# Mutating a minibinder against UPF0102 protein HYV62_05275

The target is the bacterial UPF0102 protein HYV62_05275.

Target sequence: MAAREPHSGRHGSTRPLGQAGEAIAARYLEARGLRILARNLRSRLGELDLVARDGGVLVFVEVKTRLGPGGDPPQAAVGARKRARLARLALDYLAREWLRDLACRFDVVAVTLDPDGGAPRVEYFPGAFAADGWPG

Starting minibinder: MSDLDRVLALLPGDDELRARLRRADANAPRVDLARIISGYFQVTAAAIQALKRHGVSPAQHREATGILLRWFDTALESFEAAERRRARR

Computed backbone of the complex, before any changes:
Amino acid sequence: MAAREPHSGRHGSTRPLGQAGEAIAARYLEARGLRILARNLRSRLGELDLVARDGGVLVFVEVKTRLGPGGDPPQAAVGARKRARLARLALDYLAREWLRDLACRFDVVAVTLDPDGGAPRVEYFPGAFAADGWPG
Amino acid sequence: MSDLDRVLALLPGDDELRARLRRADANAPRVDLARIISGYFQVTAAAIQALKRHGVSPAQHREATGILLRWFDTALESFEAAERRRARR
Repeated sequence: MAAREPHSGRHGSTRPLGQAGEAIAARYLEARGLRILARNLRSRLGELDLVARDGGVLVFVEVKTRLGPGGDPPQAAVGARKRARLARLALDYLAREWLRDLACRFDVVAVTLDPDGGAPRVEYFPGAFAADGWPG
Repeated sequence: MSDLDRVLALLPGDDELRARLRRADANAPRVDLARIISGYFQVTAAAIQALKRHGVSPAQHREATGILLRWFDTALESFEAAERRRARR
């Protein structure tokens, strides 16, 4: 089923481009054995793109979608302000859901869409925030 | 700190976690703000999940997670205030 997506927003989940990227990211992660638990969780602080489970690890996923040929460099980095807000949204999720004893991780999936309709390119950066200075 | 004490009362025996929460609370204004957010996320997430491990009631869970989220929000507000000061330059 092809998504006929709504229009752009912000946060890494922008309207039609972001919706296409998120669907591609979700399928990519599922193919790698992750189970998608939630999508597009919103609050006044922003939106969590995907929440997934990787065995005993709860994974909060930022999806970055670009339209363009593969000339754009890979983008794992998320600025400190955005990381802080994503962390708060992740805590909201933990507070509402009856989950326990899960380690928590933040991942980035970068999706580059081909403007000519060719196959998308997906780059996956597990643990991207931990590598950027999250302790342990 | 009386709010945090109410959360700690729900975590008997979790001595390492209780100590981490107390240190994070005591040291909040003295650390690089990016490190404060990272440390606060990890200890707050651990505390929220520990409440469920200790079998607290849904009402206790709701109250304690509210305290923990507001505690994290204080750290986030401090971070954002510092960012605004830097941006004014």

Every structure here, and every gain, loss or tie, is computed rather than measured.

## Where helices 3 and 4 meet the target

Round 1 tries A45→L + K52→I + L69→K, and the calculation strongly disfavors it. The new leucine on binder helix 3 reaches target L94 and C104, but its neighbors I48 and Q49 lose L94, which suggests crowding. Isoleucine keeps target W98 and adds R100, yet cannot make lysine's hydrogen bonds to the L94 and E97 backbone. On helix 4, K69 trades target L91 for a salt bridge to D92, putting its positive charge beside R88.

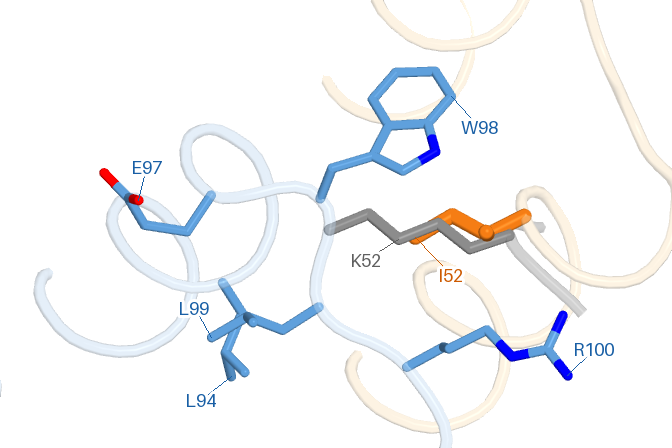
Binder K52→I near target L94, E97, W98 and R100, with the old side chain gray, the new one orange and target residues blue. Each close-up shows one of several predicted models, with close polar atoms joined by dashes; the description keeps to bonds found in a majority of the models.

In round 2, S38→N + F72→Y + E80→S comes out level with the starting design, which remains the incumbent. Tyrosine keeps phenylalanine's contacts with target R88 and L91 and adds a hydrogen bond to the A84 backbone. N38 only grazes target A130 and D132, while S80 gives up a faint contact with R81.

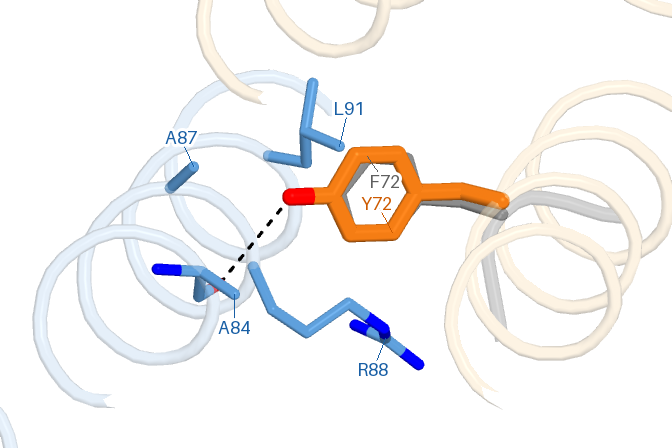
Binder F72→Y with target A84, A87, R88 and L91.

Round 3, R53→Y + L69→W, falls behind in the prediction. Y53 lies against target R100 and D101, but the salt bridge to D101 is gone. The bulky W69 keeps target L91 and swaps R88 for L45, while binder T65 loses target A95.

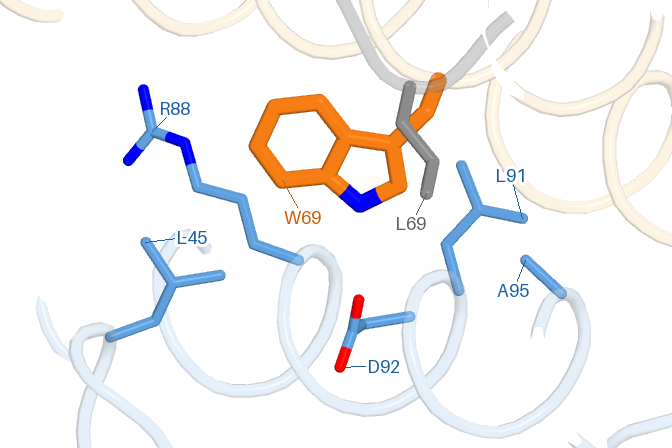
Binder L69→W with target L45, R88, L91 and A95.

Round 4 brings P29→D + Q42→D + T44→I, which the calculation favors, making it the incumbent. Binder residue 29, in a loop, stays clear of the target, and residue 42 loses its slight touch on target W134 and P135. I44 meets target L91 just as threonine did. A fully nonpolar side chain plausibly suits that leucine better, but the contacts don't establish which mutation helps.

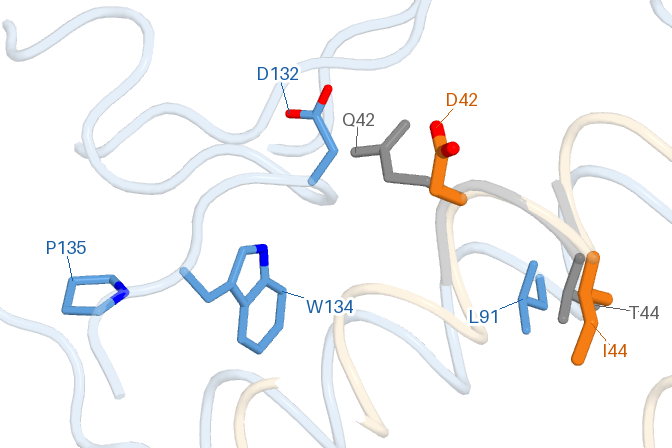
Binder Q42→D and T44→I with target L91, D132, W134 and P135.

## Around the target's W98–L102 loop

The calculation disfavors round 5, Q49→R + H61→F. Binder Q49 rests against target L94 and R100 and hydrogen-bonds to the backbone of D101 and L102. Arginine exchanges all that for contact and a salt bridge with D101, apparently a poor trade. On helix 4, F61 touches target A95 as histidine did.

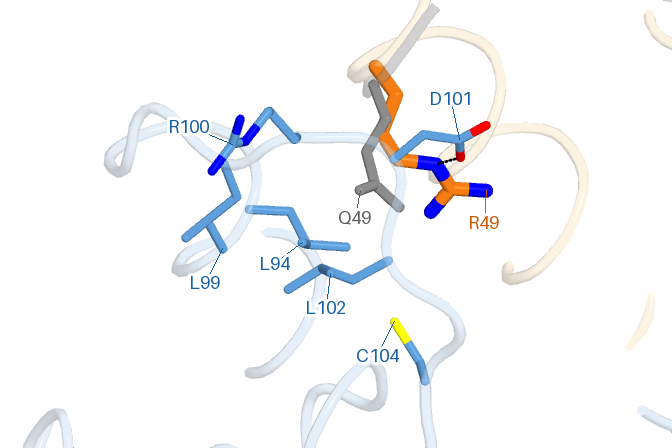
Binder Q49→R with target L94, R100, D101 and L102.

With K52→H + E83→D + R84→A, round 6 ties in the prediction, so the incumbent stays. Histidine drops the hydrogen bond to target L94, but bonds to the W98 and L99 backbone and nestles among A95, W98 and L99. That suggests the loop accepts more than one polar partner. On helix 4, D83 gains a salt bridge to target R81, and binder residue 84 remains out of contact.

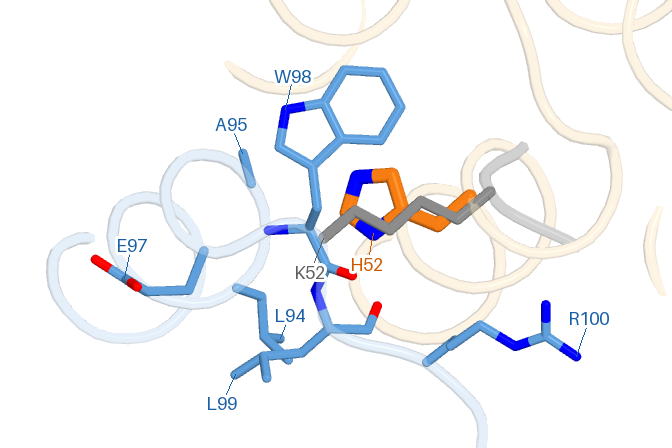
Binder K52→H with target L94, A95, W98 and L99.

Round 7 pairs D42→Q + Q49→R and comes out behind in the prediction. Neither residue at binder position 42 holds a lasting contact, so suspicion falls on R49. It keeps the backbone bond to target L102 and forms a salt bridge with D101, but loses L94, R100 and the D101 backbone bond.

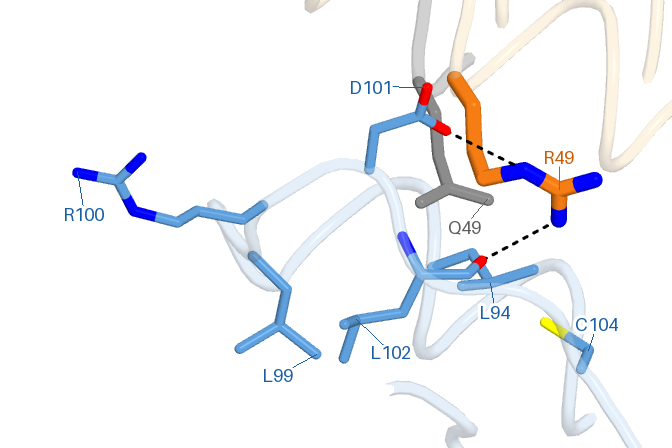
Binder Q49→R alongside target L94, R100, D101 and L102.

A45→L + Q49→R, in round 8, is disfavored by the calculation. Binder L45 presses on target L94, which alanine only brushed, but binder F41 loses target C104 and binder I48 loses L94. R49 again pairs with target D101, while binder R53 loses its own salt bridge there, so the arginines may be competing.

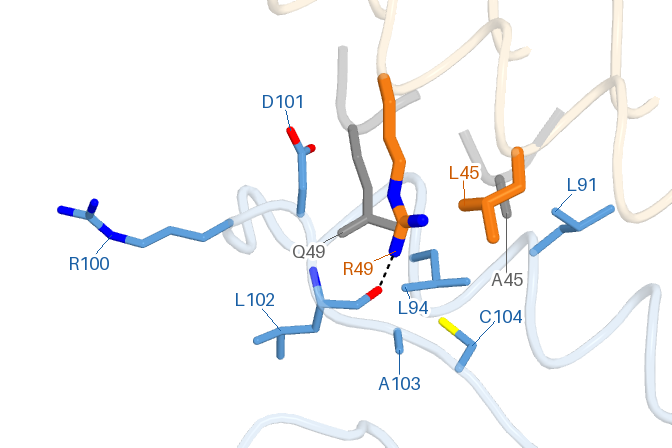
Binder Q49→R and A45→L with target L91, L94, D101, L102 and C104.

Round 9 tests A45→L + K52→R, and it trails the incumbent in the prediction. R52 keeps target W98 and bonds to the backbone of L94, A95 and L99. However, as binder L45 takes up target L94, binder I48 and Q49 both lose it, and Q49 also loses its bond to D101. Leucine seems to gain its contact at its neighbors' expense.

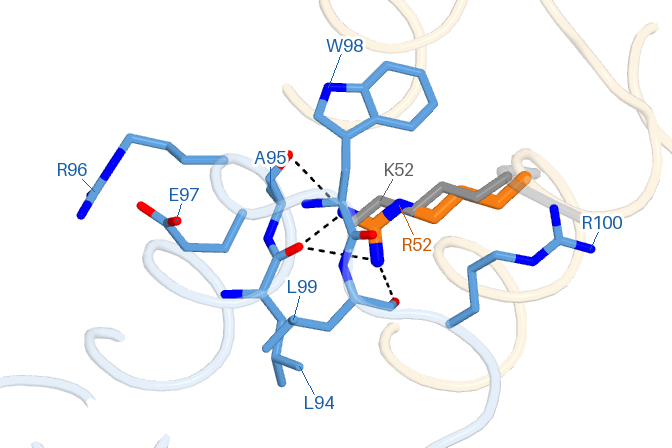
Binder K52→R with target L94, A95, W98 and L99.

## The target's A84–L91 helix face and C-terminal loop

For round 10, D42→Q + F72→Y comes out ahead in the prediction and becomes the incumbent. The restored Q42 now lies against target A131 and D132, and removing a negative charge near D132 may help. Y72 gives up target A87, keeps R88 and L91, and hydrogen-bonds to the A84 backbone. Each mutation has appeared in a combination that made no gain, so neither earns sole credit.

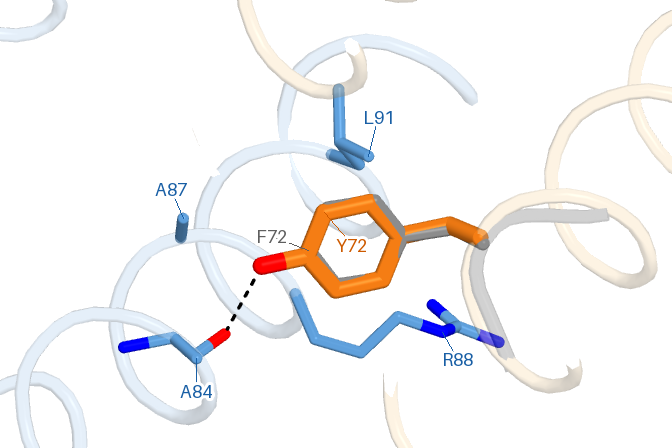
Binder F72→Y beside target A84, A87, R88 and L91.

## The target's L94–L102 stretch

Round 11, K52→R + H61→F, is neither favored nor disfavored by the calculation, and is not kept. Arginine retains target W98 and the E97 backbone bond, moves the other bond from L94 to A95, and adds contact with R100. F61 still meets target A95, though binder T65 loses it. Together, these mutations look tolerable.

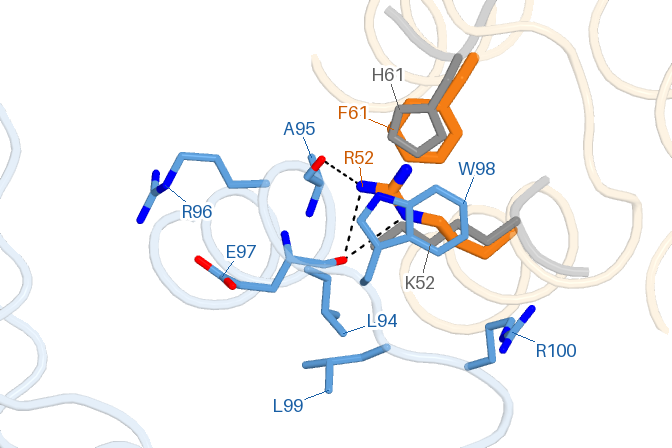
Binder K52→R and H61→F with target L94, A95, E97, W98 and R100.

Q49→R + K52→R puts round 12 behind in the prediction. R49 keeps the bond to target L102 but loses L94, R100 and the D101 backbone bond, with no salt bridge in return. R52 holds target L94 and W98 and lets go of E97. Since K52→R was tolerated in round 11, position 49 is the likelier cause.

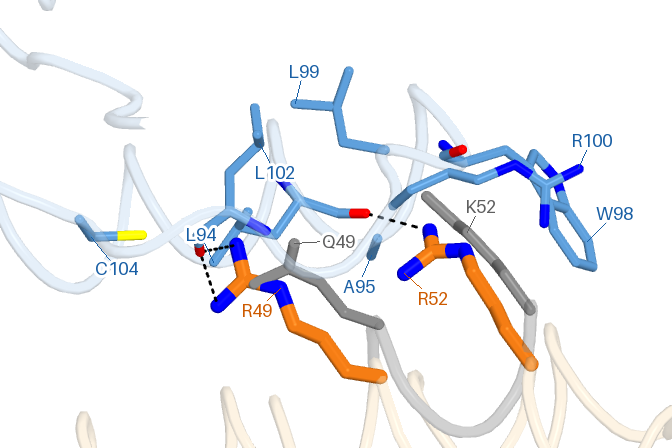
Binder K52→R and Q49→R with target L94, W98, R100 and L102.

In round 13, the calculation disfavors V43→A + Q49→R. Binder residue 43 makes no lasting target contact in either form. R49 merely rests against target L102, without glutamine's backbone bonds. Arginine's pose varies between rounds, but it always loses target L94, R100 and the bond to the D101 backbone.

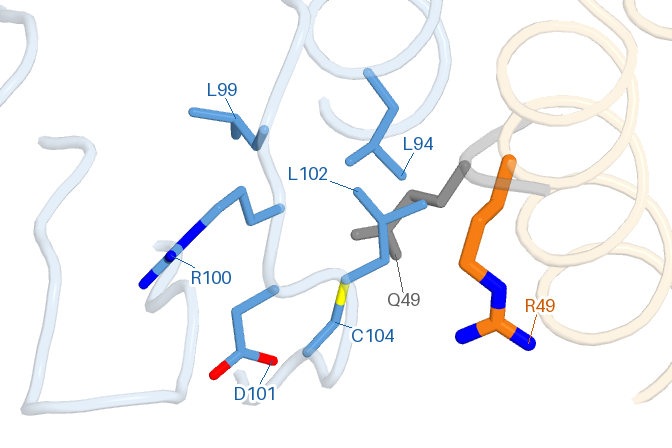
Binder Q49→R near target L94, R100, D101 and L102.

Round 14 combines A45→L + K52→R + H61→F and lands behind in the prediction. It differs from the neutral round 11 only by A45→L, which singles out that mutation. R52 still binds the target backbone around L94–E97, and F61 still touches A95. Binder L45 contacts target L94 and C104, but Q49 loses L94, R100 and its D101 bond, again suggesting crowding.

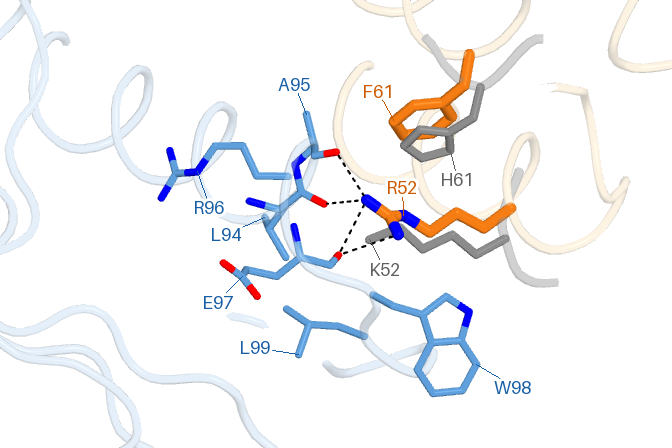
Binder K52→R and H61→F beside target L94, A95, E97 and W98.

## Along the target's A84–L91 helix face

R30→V + Y72→F, round 15, is disfavored by the calculation. F72 regains target A87 but loses the hydrogen bond to A84, and binder E80 loses target R81. This fits a useful role for the tyrosine hydroxyl, although binder loop residue 30, which never contacts the target, could matter through the fold.

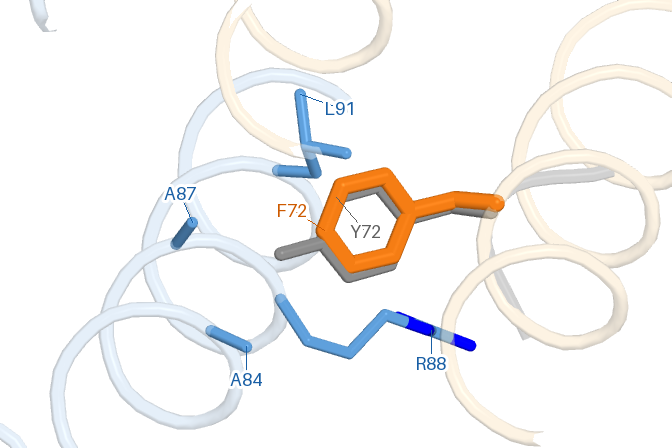
Binder Y72→F with target A84, A87, R88 and L91.

Round 16 makes S38→F + L69→E, which comes out behind in the prediction. F38 reaches target A87, F106 and F129 but sacrifices serine's hydrogen bond to the A131 backbone. E69 forms a salt bridge with target R88, yet loses L91 and sits near the negative D92. This mirrors lysine in round 1: between opposite charges, either sign probably meets some repulsion.

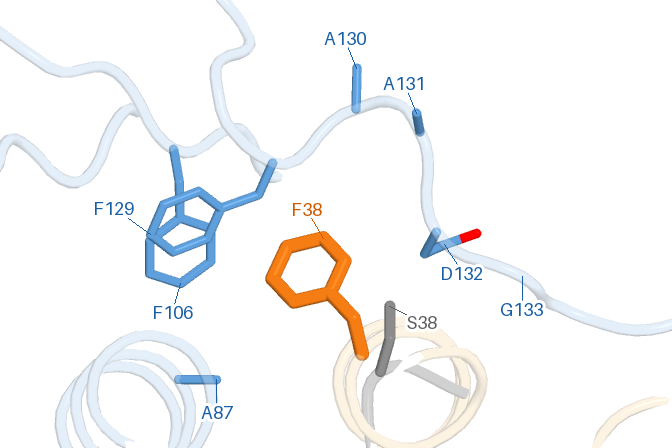
Binder S38→F with target A87, F106, F129 and A131.

## What this target wants

The best design is the one from round 10. It carries P29→D + T44→I + F72→Y, comes out ahead of the start, and has a confidently predicted interface.

Final sequence: MSDLDRVLALLPGDDELRARLRRADANADRVDLARIISGYFQVIAAAIQALKRHGVSPAQHREATGILLRWYDTALESFEAAERRRARR

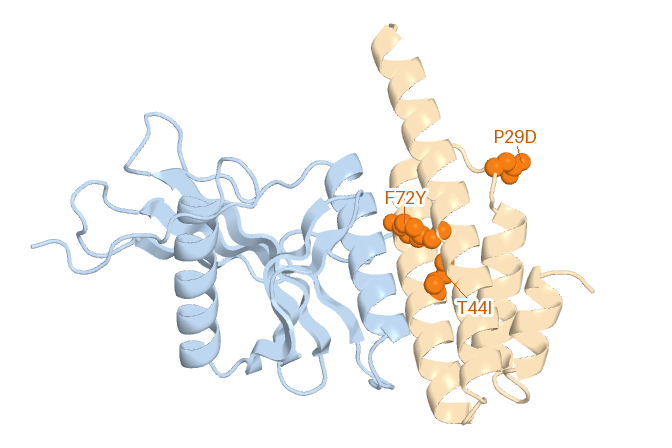
The final complex, with the target pale blue, the binder pale orange and side chains that differ from the start as orange spheres.

The predictions favor a nonpolar core over target L91, L94 and A95, supplied by binder F41, I44, I48 and L69. F41, never mutated, also reaches target C104 and F106. Binder position 45 does best small, and position 72 appears to suit tyrosine, which combines an aromatic ring with a hydrogen bond to target A84.

Around that core, the predictions favor polar side chains that grip the target's backbone: binder Q49 at D101 and L102, S38 at A131, and K52 beside W98, where histidine or arginine also seems acceptable. At the rim, the final model pairs binder R53 with target D101, binder D73 with target R88, and binder E80 with target R81 and R85.

Avoid leucine at binder position 45 and arginine at 49, which were disfavored in every combination tried. Charge or extra bulk at 69 also looks unhelpful, though it was never tested alone. On this surface, a new contact seems to be worth little if it displaces existing packing or a backbone hydrogen bond.